Client: The target is a bacterial DUF861 domain-containing protein.

Target sequence: MSASIVRLDGEVEADTSEPAGDRLIAGHPRMEVRNYFADGTQQFFAGRWSATRGKWRIRYTENELCVMTAGRVVLESTTGQRCTFGPGDAFVVPAGFVGTWEVIEDCAKIYAIFESKD

Starting minibinder sequence: KNLLELYEESYRAIAEVRARYLAGEAGDREVIRAMRAQLHRIHMQHQSDAVPLFELVKRALRGDVRGAVAEFERILGATYAELAQ

Consultant: Every structure and binding outcome here is computed rather than measured.

Client: If you tried L6I in the binder, what outcome would you anticipate?

Consultant: A large predicted improvement, so it carries forward. In helix 1, L6 has no steady target contact, whereas I6 rests against target D15. That aspartate also trades its salt bridge with binder K1 for one with R41, so the benefit may come from a local rearrangement.

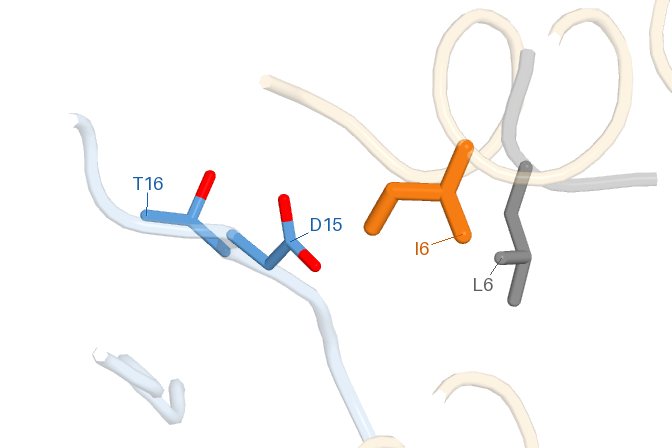
L6I near target D15 and T16, with the old side chain gray, the new one orange and target residues blue. Here and below, any dashes link polar atoms that lie close in one sampled model; the description keeps to bonds found in a majority of the models.

Client: Rate R41D+Q45F as a modification to the binder.

Consultant: Very harmful, most likely, with no reliable predicted pose. In helix 2, R41 pairs with target D15 and Q45 hydrogen-bonds to target S17. Aspartate could repel D15, and a phenyl ring cannot replace that hydrogen bond. Either could be responsible.

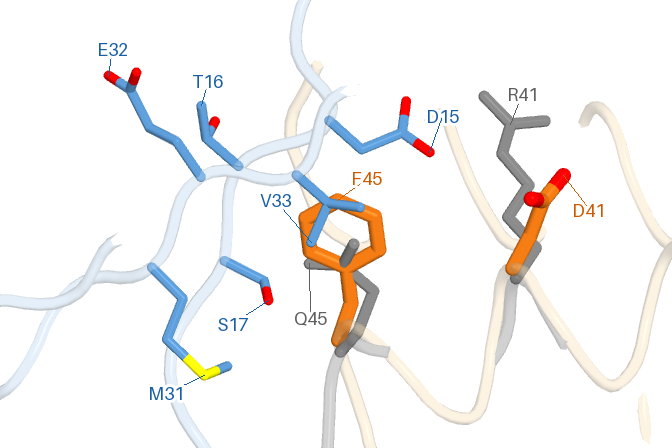
R41D+Q45F laid onto the earlier design's pose, near target D15, S17 and V33.

Client: Does predicted binding survive R36V+F54I+L61F intact?

Consultant: No, it weakens sharply, leaving the binder's placement uncertain. Binder R36 lies against target Q42 and Q43 and pairs with E115, which valine cannot do. In helix 3, F54 contacts target T61 and L61 grazes target K117. The edits' effects cannot be separated.

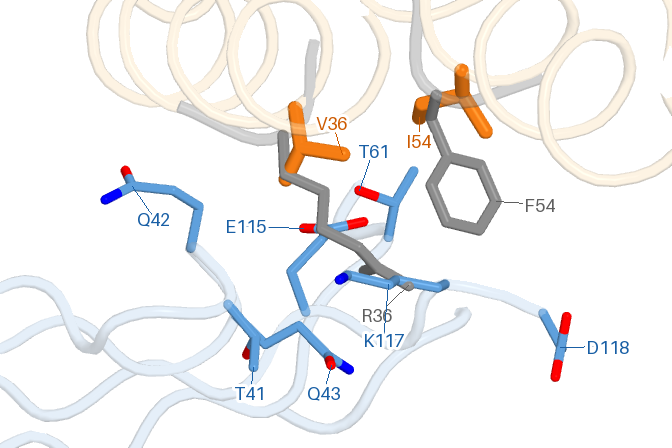
R36V and F54I near target Q42, Q43, T61 and E115.

Client: Does the K1I+M44R+Q47L mutant retain less predicted affinity than the best design so far?

Consultant: Yes, far less, and no convincing complex emerges. Binder M44 nestles among target V33, W49, Y111 and I113, a hydrophobic patch that probably disfavors arginine's charge. But leucine also removes Q47's hydrogen bond to the target E18 backbone, and K1I alters a residue touching target E13.

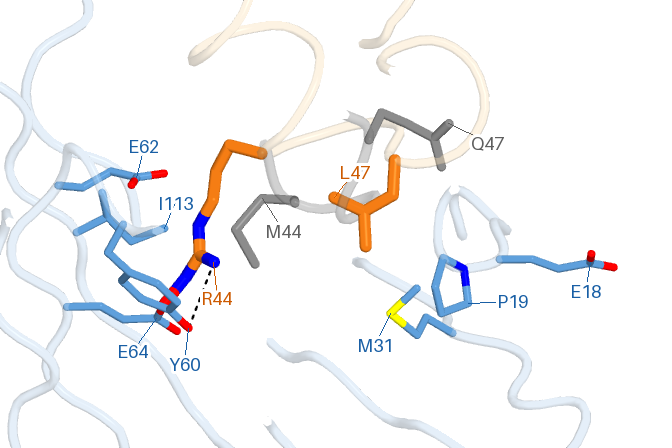
M44R and Q47L near target E18, M31, E62 and I113.

Client: Claim: R41N+Q47N is predicted to bind better than the best design so far. Agree or disagree?

Consultant: Disagree; it is predicted to bind far worse, with no dependable pose. Asparagine lacks R41's charge for target D15 and may be too short to replace Q47 at the target E18 backbone.

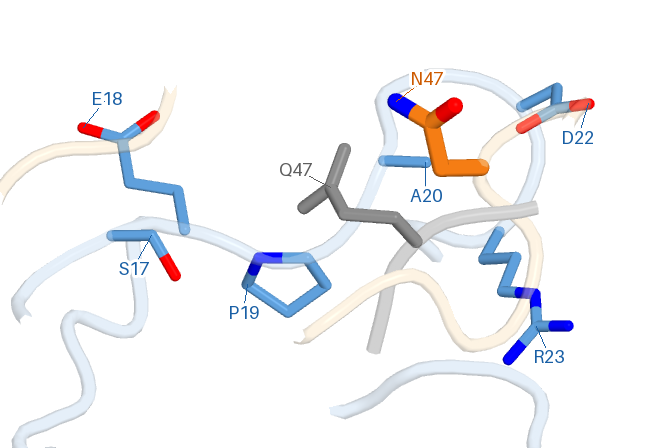
Q47N laid onto the earlier design's pose, near target E18, P19 and A20.

Client: What would you anticipate from Q45W?

Consultant: A predicted decline. Tryptophan lies against target T16 and S17 but gives up glutamine's hydrogen bond to S17. Binder M44 also loses target W49, and binder R36 its salt bridge, suggesting that the bulky ring disturbs the wider fit.

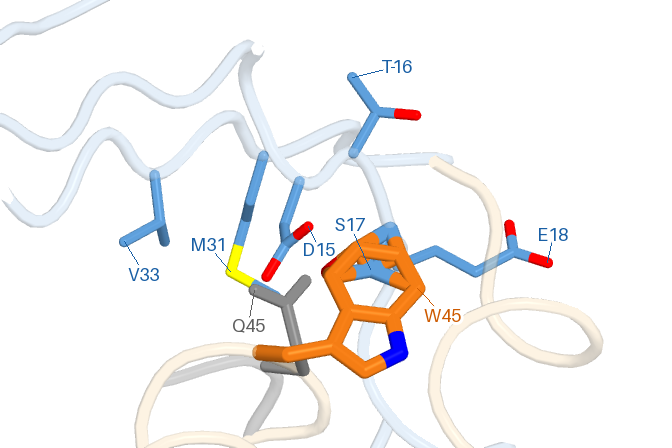
Q45W near target D15, T16 and S17.

Client: How would you rate R36V+L61Y?

Consultant: Very harmful, most likely; the predicted placement is unreliable. Valine again removes the charge that pairs with target E115. R36 looks important, but both R36V mutants also put an aromatic ring at binder position 61, so the cause remains open.

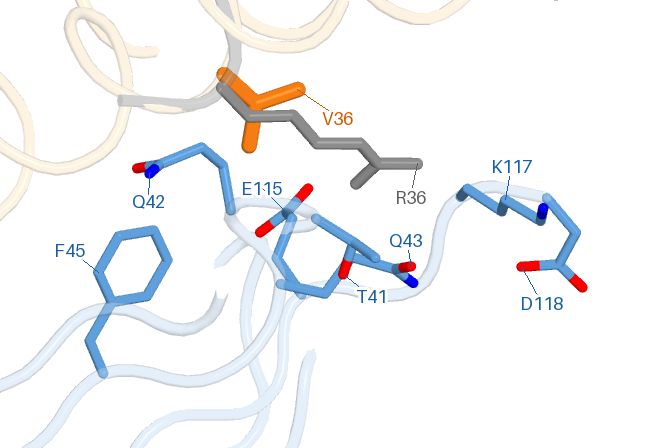
R36V near target Q42, Q43 and E115.

Client: Is binding expected to survive F54A intact?

Consultant: Yes, and it is predicted to improve, so F54A joins L6I. Alanine touches target T61 just as phenylalanine does. The ring appears dispensable, though the contacts don't explain the gain.

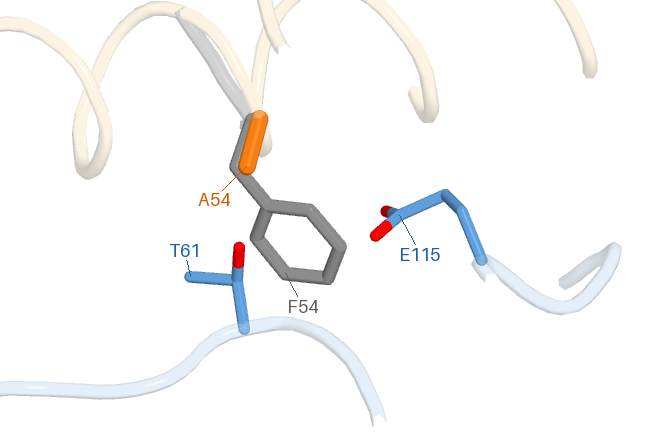
F54A near target T61 and E115.

Client: Does V51P retain less predicted affinity than the best design so far?

Consultant: No, about the same, and valine stays. Proline keeps the contact with target R59 and adds T61. Position 51 is near the start of helix 3, where proline is often tolerated.

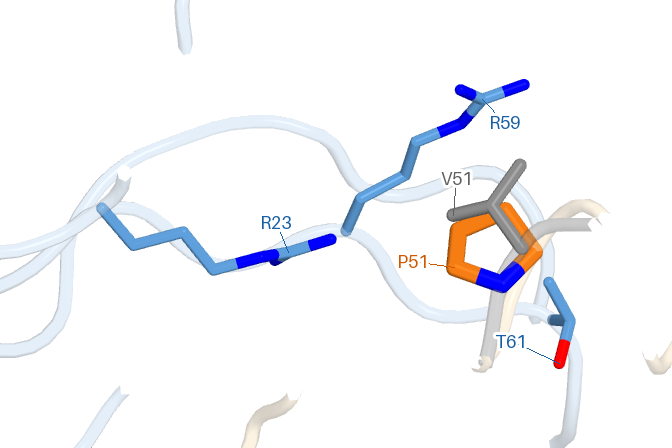
V51P near target R23, R59 and T61.

Client: Claim: L3Y+H43M improves predicted binding. Agree?

Consultant: Disagree; it is modelled as worse. In helix 1, L3 makes a backbone hydrogen bond with target T16 and touches S17, while tyrosine only brushes them. In helix 2, methionine exchanges H43's packing against target Y60 for glancing contacts with T61, E62 and I113. Looser fit at either site could explain it.

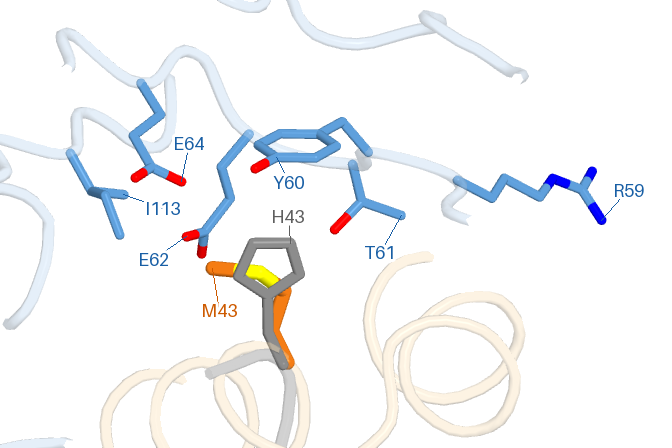
H43M near target Y60, T61, E62 and I113.

Client: Rate K1R+L3G+Q47F as a modification.

Consultant: Harmful, the prediction says. Binder R1 gains salt bridges with target E13 and D15, but G3 loses its packing against target S17, and F47 touches S17 instead of bonding to the target E18 backbone. Glycine may also loosen helix 1. Extra salt bridges don't guarantee a better design.

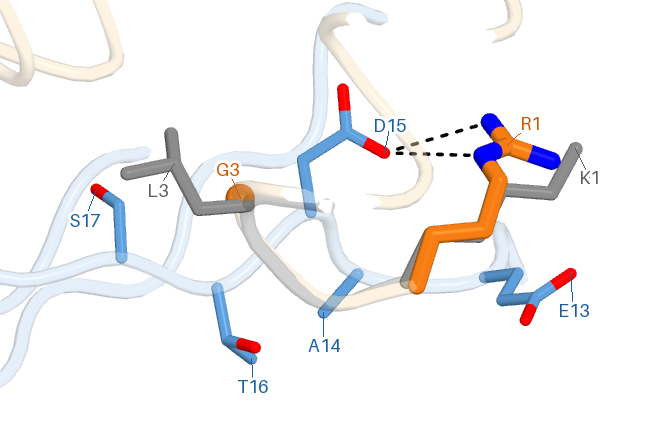
K1R and L3G near target E13, D15, T16 and S17.

Client: Does modelled binding survive R33H intact?

Consultant: Yes, essentially unchanged, and arginine stays. Both residues touch target T41 from helix 2. Histidine adds a hydrogen bond to the target G40 backbone, without evident benefit.

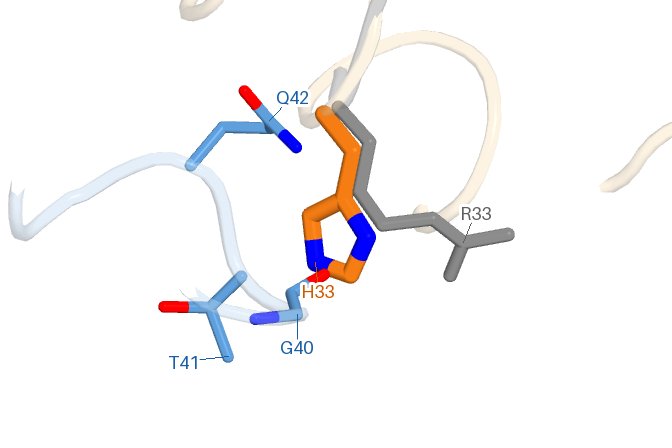
R33H near target G40, T41 and Q42.

Client: Does H43R+V51Q retain less predicted affinity than the best design so far?

Consultant: No, it holds more, and both edits carry forward. Where H43 rests against target Y60, arginine hydrogen-bonds to target T61 and forms salt bridges with E62 and E115. A long cation plausibly suits that acidic patch. However, binder Q51 adds a hydrogen bond to target R59, so neither edit earns sole credit.

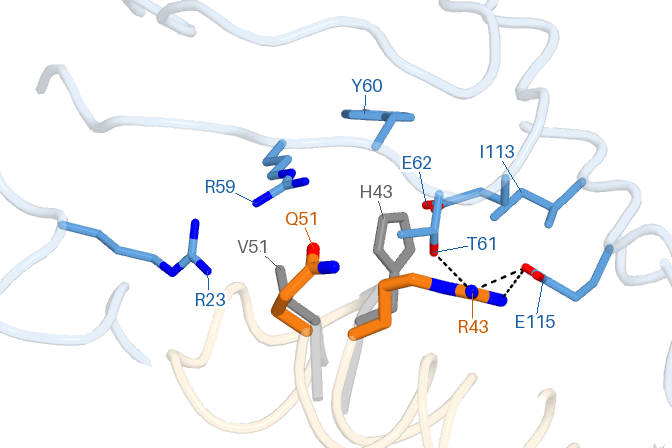
H43R+V51Q near target R59, T61, E62 and E115.

Client: Claim: S48P+Q51V+L61E is predicted to bind better than the best design so far. Agree or disagree?

Consultant: Agree, it is predicted to bind better, and all three carry forward. At the start of helix 3, proline trades serine's hydrogen bond with target D22 for packing against A20 and R23. The restored V51 touches target R59 without the hydrogen bond. Where L61 only grazes target K117, glutamate settles against K117 and D118 and bonds to the D118 backbone. The gain could come from either region of the helix.

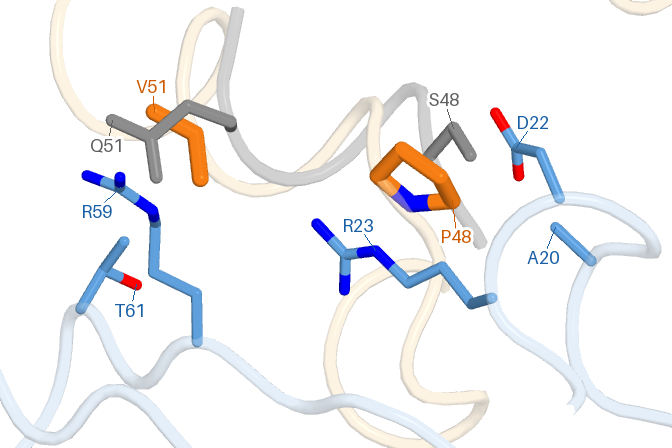
S48P and Q51V near target A20, D22, R23 and R59.

Client: If you tried R43K, what would you anticipate?

Consultant: A large predicted decline. Lysine keeps the hydrogen bond to target T61 and the salt bridges with E62 and E115, so the local contacts don't explain it. Packing shifts elsewhere, with binder H46 losing target I58, for example. Positive charge alone seems insufficient here.

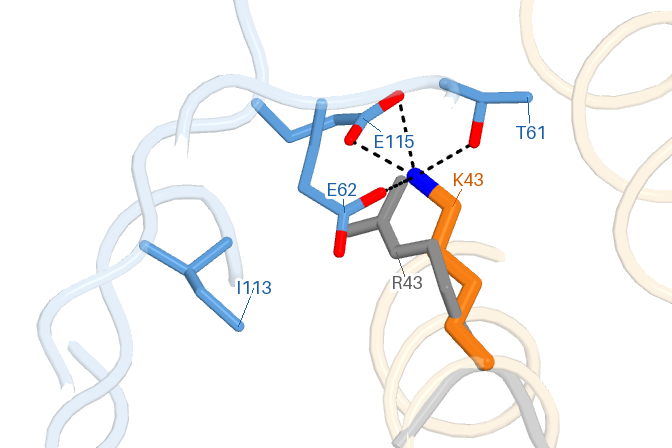
R43K near target T61, E62 and E115.

Client: How do you rate P48L+E61F?

Consultant: Very harmful, by prediction. Leucine contacts target R57 instead of A20 and R23, while phenylalanine keeps target K117 but loses D118. Binder H46 also loses target M31 and W49, perhaps because proline helps shape the loop before helix 3, though neither edit is isolated.

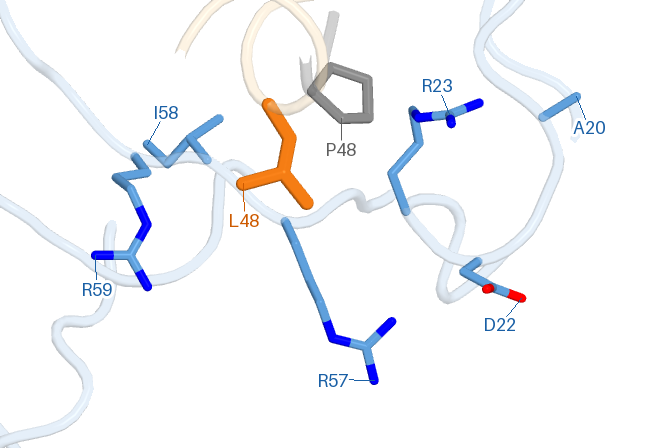
P48L near target A20, R23 and R57.

Client: Does predicted binding survive E61I intact?

Consultant: No, it weakens. Isoleucine still touches target K117 but cannot make glutamate's hydrogen bond to the D118 backbone, and binder R62 loses its salt bridge to D118. The target's charged tail seems to prefer glutamate to a hydrophobic neighbor.

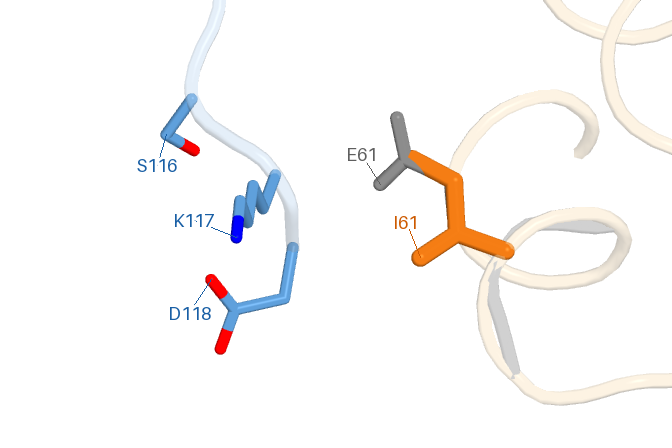
E61I near target S116, K117 and D118.

Client: Does R33H+Q45H+A50I retain less predicted affinity than the best design so far?

Consultant: Yes, it retains less. H33 again bonds to the target G40 backbone. H45 touches more of the target strands, adding T16 and V33, but loses glutamine's bond to the S17 backbone. In helix 3, I50 grazes target R23 instead of T61. Binder H46 also loses its hydrogen bond to target W56. Since R33H alone is neutral in an earlier design, the other edits are likelier causes.

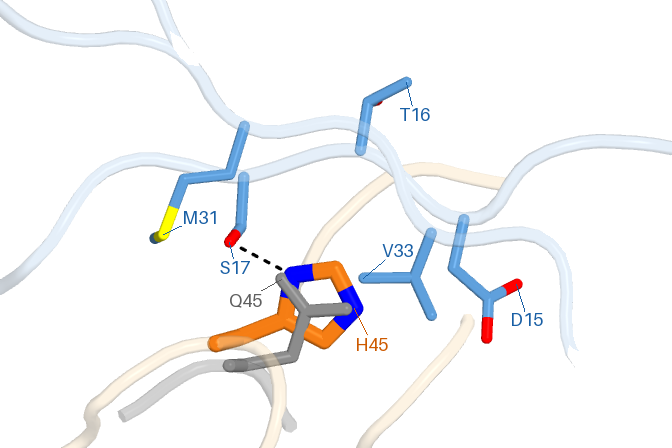
Q45H near target D15, T16, S17 and V33.

Client: Which design comes out best overall?

Consultant: The one carrying L6I+H43R+S48P+F54A+L61E, predicted to bind far better than the start, with a confidently modelled interface.

Its sequence: KNLLEIYEESYRAIAEVRARYLAGEAGDREVIRAMRAQLHRIRMQHQPDAVPLAELVKRAERGDVRGAVAEFERILGATYAELAQ

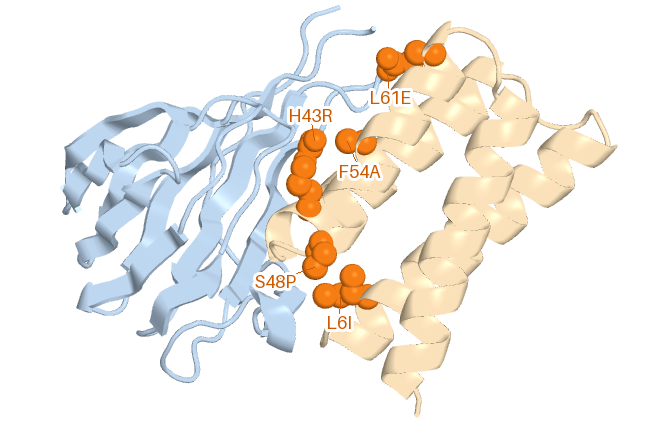
The final complex, with the target pale blue, the binder pale orange and side chains that differ from the start as orange spheres.

Client: What does this target want from a binder?

Consultant: The predictions favor a hydrophobic center with matched polar groups around it. Binder M44 sits against target V33, W49 and Y111, flanked by binder H40 and H46, which combine aromatic contacts with hydrogen bonds. Around target D15 to S17, they favor the binder's aliphatic L3 and I6, positive R41 and hydrogen-bonding Q45. Target E62 and E115 are best met by arginine at position 43, and R36 is worth keeping beside target Q42 and Q43. Along helix 3, the favored combination is proline at 48, small alanine at 54 and glutamate at 61, while positions 33 and 51 tolerate some change.

The predictions argue against lysine at 43, tryptophan at 45 and isoleucine at 61. Removing the arginines at 36 or 41, or putting a charge at 44, also looks risky, though that evidence comes only from combined edits.